Mutating a minibinder against an Ornithinimicrobium polysaccharide biosynthesis protein

Target sequence: MDGVREQIEGKVVLVTGAGGSVGAELCRQIALHNPARLVMLDHDDSRLMESWLSLPAPSPARWHDLLLGDIRDLGALCQLVGPVHPDVVFHAAMLSDRGLLEHFPREGFLTNVNGTRNVLEASTLAGVGLFVHVSSSAAADNGSVLGQTLQMAEEMTARWARDGMGRYLSVRLGERPSGRRTAAAGLAEVCRQLLSVTASGFDGVVVDATADSPSPQGLFAPGFPAVP

Starting binder: GLNKEFKKEVLEKEDKFHEKTRKINKEMRKLRKNRGKISDEEFRKMLEKLIKELDKITDEFEEGLDEVFEKYEKEEDED

In silico complex, binder last:
Amino acid sequence: MDGVREQIEGKVVLVTGAGGSVGAELCRQIALHNPARLVMLDHDDSRLMESWLSLPAPSPARWHDLLLGDIRDLGALCQLVGPVHPDVVFHAAMLSDRGLLEHFPREGFLTNVNGTRNVLEASTLAGVGLFVHVSSSAAADNGSVLGQTLQMAEEMTARWARDGMGRYLSVRLGERPSGRRTAAAGLAEVCRQLLSVTASGFDGVVVDATADSPSPQGLFAPGFPAVP
Amino acid sequence: GLNKEFKKEVLEKEDKFHEKTRKINKEMRKLRKNRGKISDEEFRKMLEKLIKELDKITDEFEEGLDEVFEKYEKEEDED
Repeated sequence: MDGVREQIEGKVVLVTGAGGSVGAELCRQIALHNPARLVMLDHDDSRLMESWLSLPAPSPARWHDLLLGDIRDLGALCQLVGPVHPDVVFHAAMLSDRGLLEHFPREGFLTNVNGTRNVLEASTLAGVGLFVHVSSSAAADNGSVLGQTLQMAEEMTARWARDGMGRYLSVRLGERPSGRRTAAAGLAEVCRQLLSVTASGFDGVVVDATADSPSPQGLFAPGFPAVP
Repeated sequence: GLNKEFKKEVLEKEDKFHEKTRKINKEMRKLRKNRGKISDEEFRKMLEKLIKELDKITDEFEEGLDEVFEKYEKEEDED
């Protein structure tokens, strides 16, 4: 679908969590659609550098498009993002280890919930028109810290959309197929599906990227988060 | 998983934070929309005021959140 290119070509695109496995793959795929700039943000300098070096040549991400920052710090984040003036934000930064987050629930909350709030706020102040929260199928797990913090981030993103901040949505990456495909091929496929869903015009909803016909899943009604 | 009462209290504080910052974000959009109708000095002055108000709201929220975390960290051993 040429809709992905229309969303990206000629645009300033910011990816948070650009050094993570999902963020790095998103950056590689976004780079193929000719953005005006690809701006890559992560707090881990080694992973950010590895991600940047993995981009196809010629790269739309220059040295000065690498932003070293922590999404848990709103003031610093606003200082990094404001001058970028992104048209599109892919927010992929998160803590994702289910077992570790059970041991460190405060860290899960501070990164996955507060961090998402900070990126939403910085994006809104910068005038971002398209915001994509990269969530995961783990958000369906009401019993885990990971799932609960992702659900809270999804609900927050939908709230920003309802307030007229722009086109803001969450996309849950599907679980990778366990069949004959390699882990790398599975990641590439889910990121392609994420970009395709992003191009489909959804707004203010949570979308499952693996559906044969992408549709809102768990569409939130006003008065959201039900405590189970 | 997260404690049910912890979730409820955090979401209540997040809702209040959102309502307060929503006003700031709407004023910021108005300010950007009217950029050409006011001087550079007026724009900077209004922007600085909004950012100061956001900083204050954020500090209050983070302080309130720390109190909730402290309350439920003491209760974790009872689960």

All structures and outcomes here are computed predictions, with no affinity measured.

1. Q: What does F69V do in the binder's second helix? A: The mutant ranks lower and is dropped. Phe69 rests against the target's Arg106 and Phe109, whereas with valine no reliable bound structure emerges. The short, branched side chain may not reach this patch.

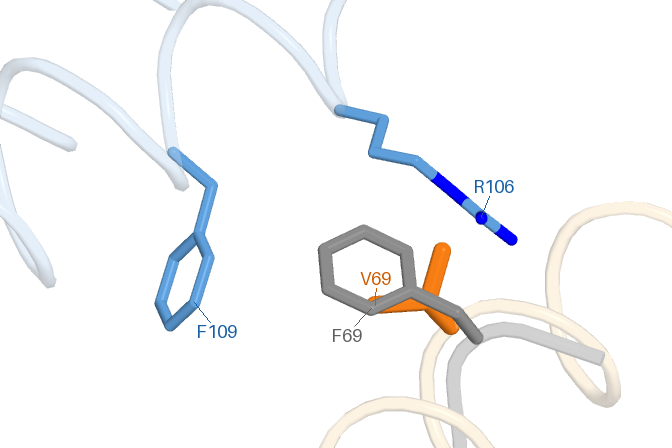
F69V beside target Arg106 and Phe109, with the old side chain gray, the new one orange and target residues blue. Dashes in these pictures mark polar contacts in a single prediction; the discussion ignores those that don't recur across predictions.

2. Q: How do R29Y, T58A and E62D fare together? A: They bring a predicted gain, and this mutant becomes the parent sequence. Ala58 settles against target Leu74, which threonine only grazes, perhaps suiting that nonpolar neighbor. Yet Tyr29 has less contact with target Met165 than arginine does, and Asp62 loses a faint touch on target Arg117. No single mutation can be credited.

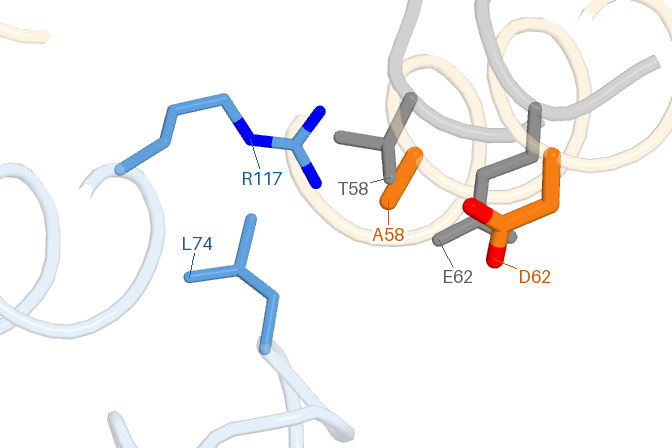
T58A and E62D with target Leu74 and Arg117.

3. Q: What follows from R32H in the first helix? A: The mutant is expected to be a stronger binder and is carried forward. Arg32 hydrogen-bonds to the backbone of target Leu125. Histidine keeps that bond, adds one to the target's Gly127 backbone and lies against its Leu125, Ala126 and Gly127. A compact polar ring seems to fit this helix end.

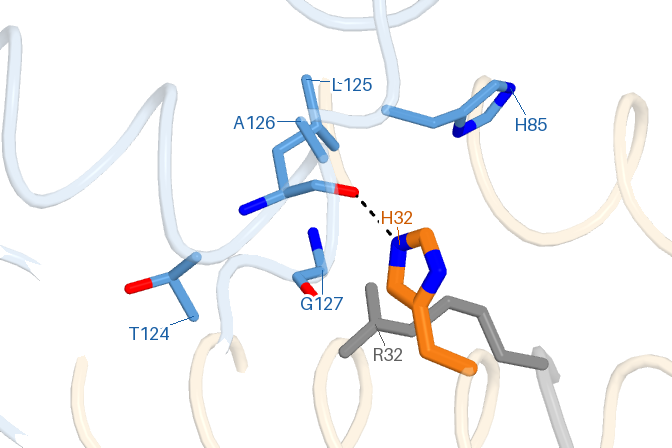
R32H with target His85 and Thr124 through Gly127.

4. Q: What about V10K, L11F and I51W? A: The predicted loss is large, so the parent sequence stays. The original side chains meet the target's Phe109, Met152 and Leu125, respectively, but the mutant cannot be placed with confidence. Added charge or bulk at these nonpolar contacts could be responsible.

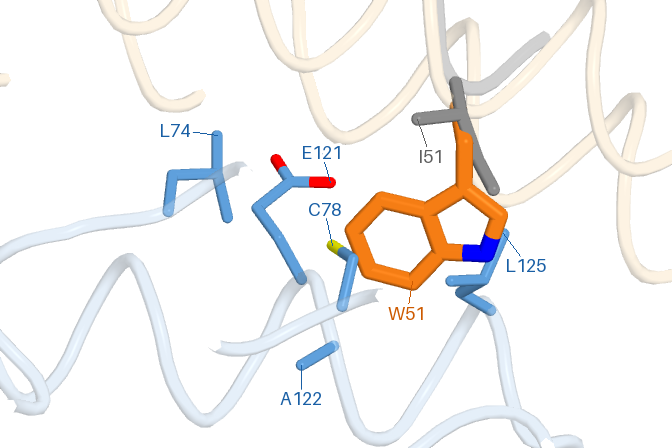
I51W, overlaid on the parent's pose, with target Leu74, Cys78, Glu121, Ala122 and Leu125.

5. Q: How does the second helix respond to F61L? A: The mutant ranks far lower and is set aside. Phe61 covers target Asn114 and Arg117, while leucine reaches only the arginine. Binder His32 also loses its bond to the target's Leu125 backbone. A broad, flat ring probably supports this site better.

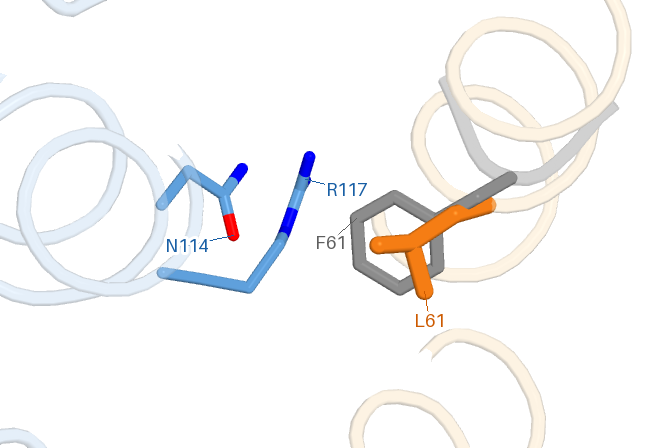
F61L with target Asn114 and Arg117.

6. Q: What happens with E14D, F61H and F69Y? A: A weaker binder is expected, and none is kept. On the target, the shorter Asp14 loses Phe109 and moves its salt bridge from Arg117 to Arg159. His61 hydrogen-bonds to Arg117 but leaves Asn114, while Tyr69 retains phenylalanine's contacts. Positions 14 and 61 are plausible, though unproven, causes.

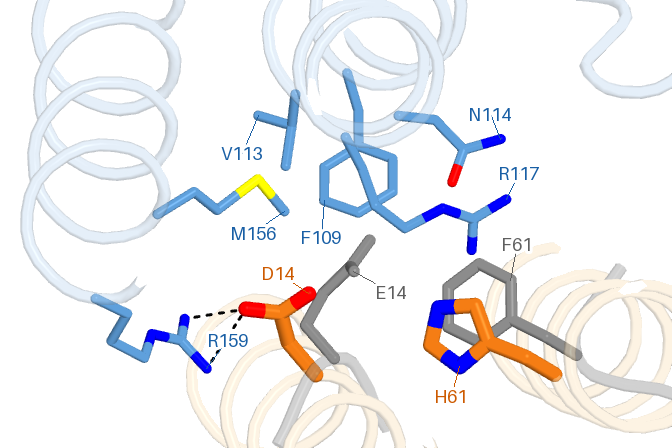
E14D and F61H with target Phe109, Val113, Asn114, Arg117, Met156 and Arg159.

7. Q: Where do M28F, L65V and E73K leave the design? A: It ranks far lower, and the parent sequence stands. Lys73 forfeits glutamate's salt bridge to target Arg106, as a charge reversal would suggest. Phe28 keeps target Leu125 but loses Thr124, and Val65 still meets target Phe109. Binder Asn25 also loses its bond to target Glu121. The contributions cannot be separated.

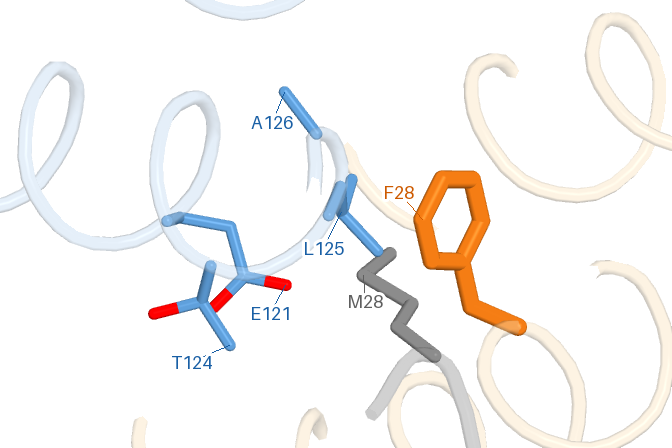
M28F with target Glu121, Thr124, Leu125 and Ala126.

8. Q: What is the effect of A58S? A: The ranking is essentially unchanged, and alanine stays. In this parent sequence alanine only brushes target Leu74, as does serine, so the added hydroxyl probably has little to gain or disturb.

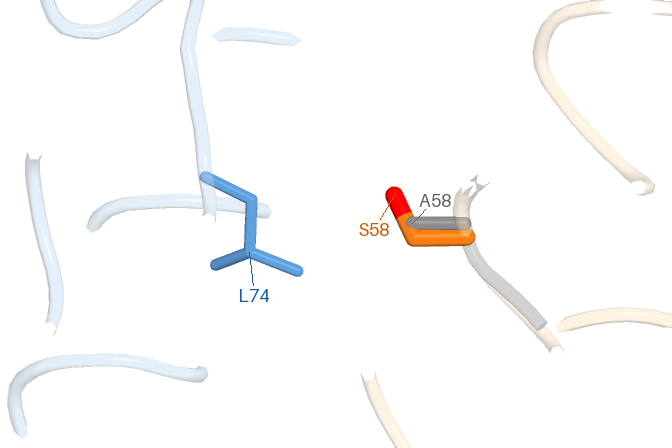
A58S beside target Leu74.

9. Q: And T21N, in the first helix? A: A much weaker binder is predicted, so threonine remains. Both side chains hydrogen-bond to target Glu121, leaving no direct explanation. However, binder Asn25 loses its own bond to Glu121, and binder His32 stops packing against target Leu125, suggesting a disturbance along the helix.

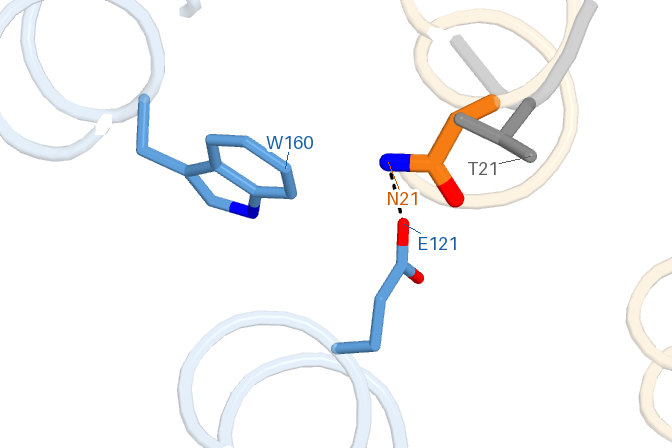
T21N with target Glu121 and Trp160.

10. Q: What does H18Y do on that same helix? A: The mutant ranks higher and becomes the parent sequence. Both rings lie against target Arg159 and Trp160 and hydrogen-bond to its Asp163. Tyrosine's larger ring may fill the site better, though the unchanged partners cannot establish this. Contacts with target Arg106 also shift, with binder Phe69 and Glu73 gaining and Asp66 losing.

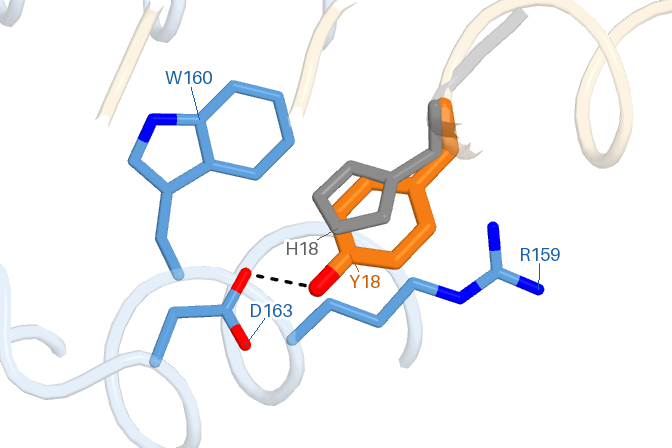
H18Y with target Arg159, Trp160 and Asp163.

11. Q: How do F69L, Y72F and E73D turn out? A: The result is a predicted gain, and all three are kept. Leu69 still packs against target Arg106 but gives up Phe109 and Leu110, while binder Phe6 now meets target Phe109. Asp73 preserves the salt bridge to Arg106, and Phe72 has no lasting contact. These contacts do not clearly explain the gain, but position 69 evidently need not be aromatic in this combination.

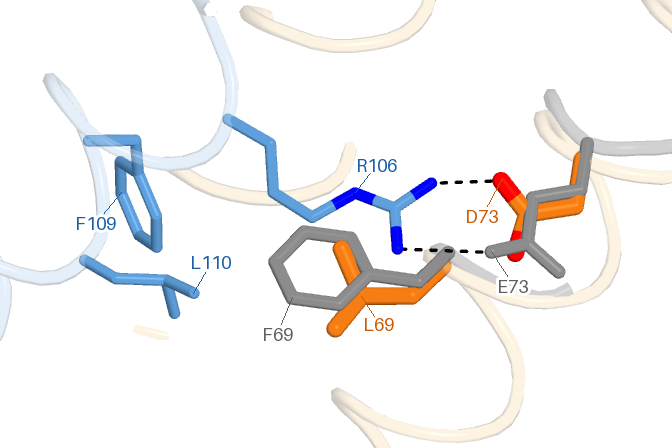
F69L and E73D with target Arg106, Phe109 and Leu110.

12. Q: What comes of L47K, E63K and D66H? A: The mutant ranks about level with the parent sequence, which is retained. Lys47 trades leucine's packing on target Leu125 for a hydrogen bond to its backbone, possibly an even exchange. Positions 63 and 66 make no persistent target contact before or after.

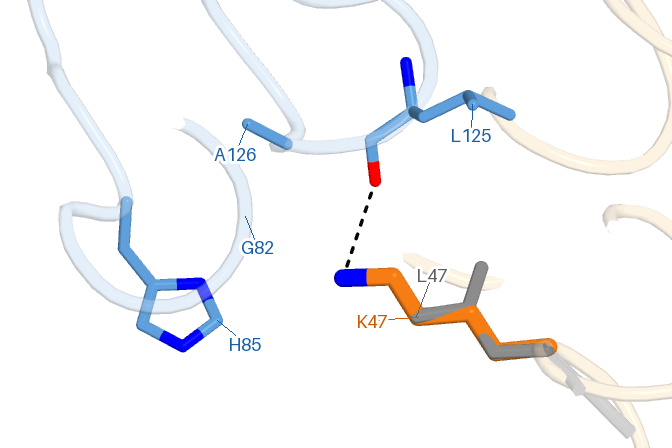
L47K with target Gly82, His85, Leu125 and Ala126.

13. Q: How does the binder take N3F, V10I and Y18H? A: It is expected to bind more weakly, and the mutations are discarded. Phe3 gains contact with target Pro105, Phe109 and Val145, and Ile10 stays on Phe109. But binder Gly1 loses its backbone bonds to target Glu102 and Gly143, and His18 lacks tyrosine's bond to target Asp163. Those losses may outweigh the new packing.

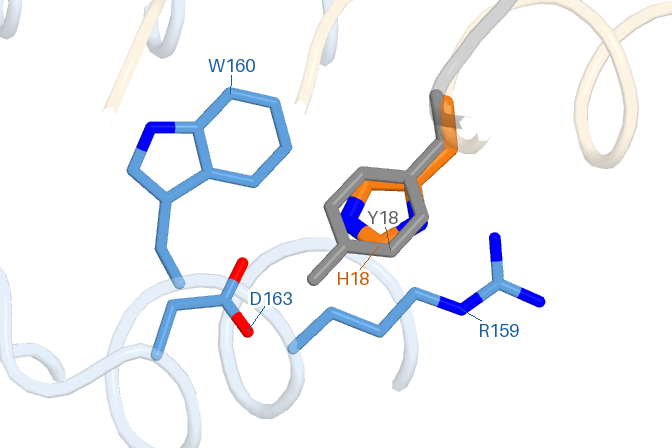
Y18H with target Arg159, Trp160 and Asp163.

14. Q: What results from G1P, L2N and H32F? A: The mutant ranks far lower and is not adopted. No dependable complex is predicted. Proline constrains a backbone that bonds to target Glu102 and Gly143, asparagine puts a polar group where Leu2 meets target Pro105, Val145 and Met152, and phenylalanine's ring cannot hydrogen-bond as histidine's does. Any of these could contribute.

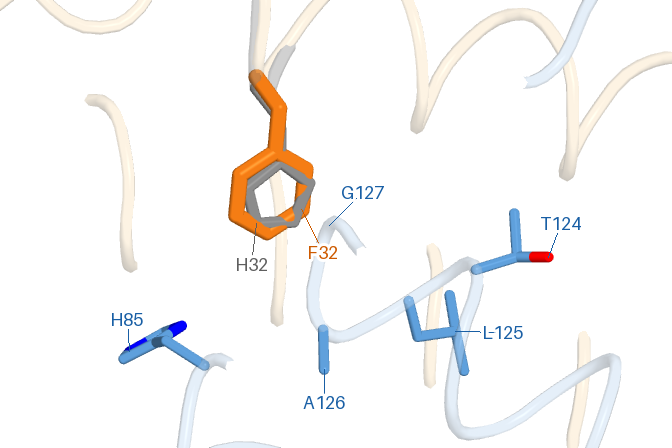
H32F with target His85 and Thr124 through Gly127.

15. Q: What does N25E do in the first helix? A: It causes a large predicted loss, so asparagine stays. Asn25 hydrogen-bonds to target Glu121, whereas glutamate puts a negative charge beside that acid. Repulsion likely outweighs its new hydrogen bond to target Trp160.

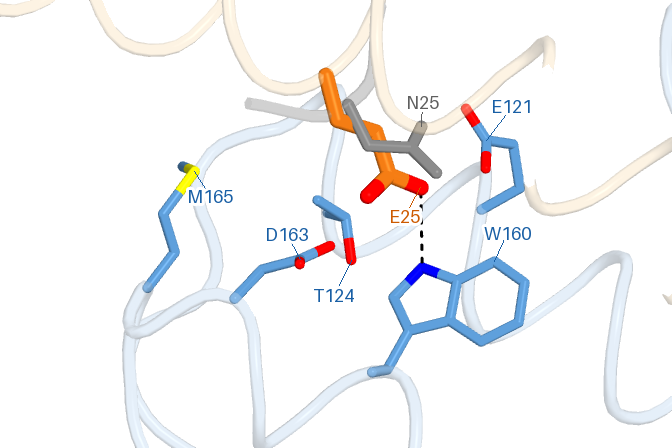
N25E with target Glu121, Thr124, Trp160, Asp163 and Met165.

The best design overall is mutant 11, which ranks far higher than the start and has a confidently predicted interface. It carries H18Y, R29Y, R32H, T58A, E62D, F69L, Y72F and E73D.

Final binder: GLNKEFKKEVLEKEDKFYEKTRKINKEMYKLHKNRGKISDEEFRKMLEKLIKELDKIADEFDEGLDEVLEKFDKEEDED

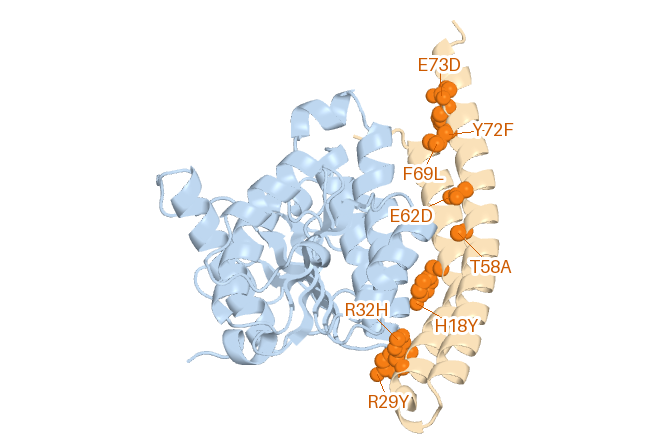
The final complex, with the target pale blue, the binder pale orange and side chains that differ from the start as orange spheres.

What does this target want? Along the binder's first helix, the predictions favor tyrosine at 18 against target Arg159, Trp160 and Asp163, neutral hydrogen-bonding Thr21 and Asn25 facing target Glu121, and histidine at 32 against the target's Leu125 to Gly127 stretch. On the second helix, they favor phenylalanine at 61 over target Asn114 and Arg117, and leucine or phenylalanine at 69 beside target Arg106.

Less directly, since these positions change only in groups, they favor keeping the binder's Gly1 and Leu2, nonpolar side chains at 10, 11, 28 and 51, and acids at 14 and 73 for target Arg117 and Arg106. Binder positions 47, 58, 63 and 66 appear more tolerant. The predictions argue against a negative charge at 25, asparagine at 21, leucine at 61 and valine at 69.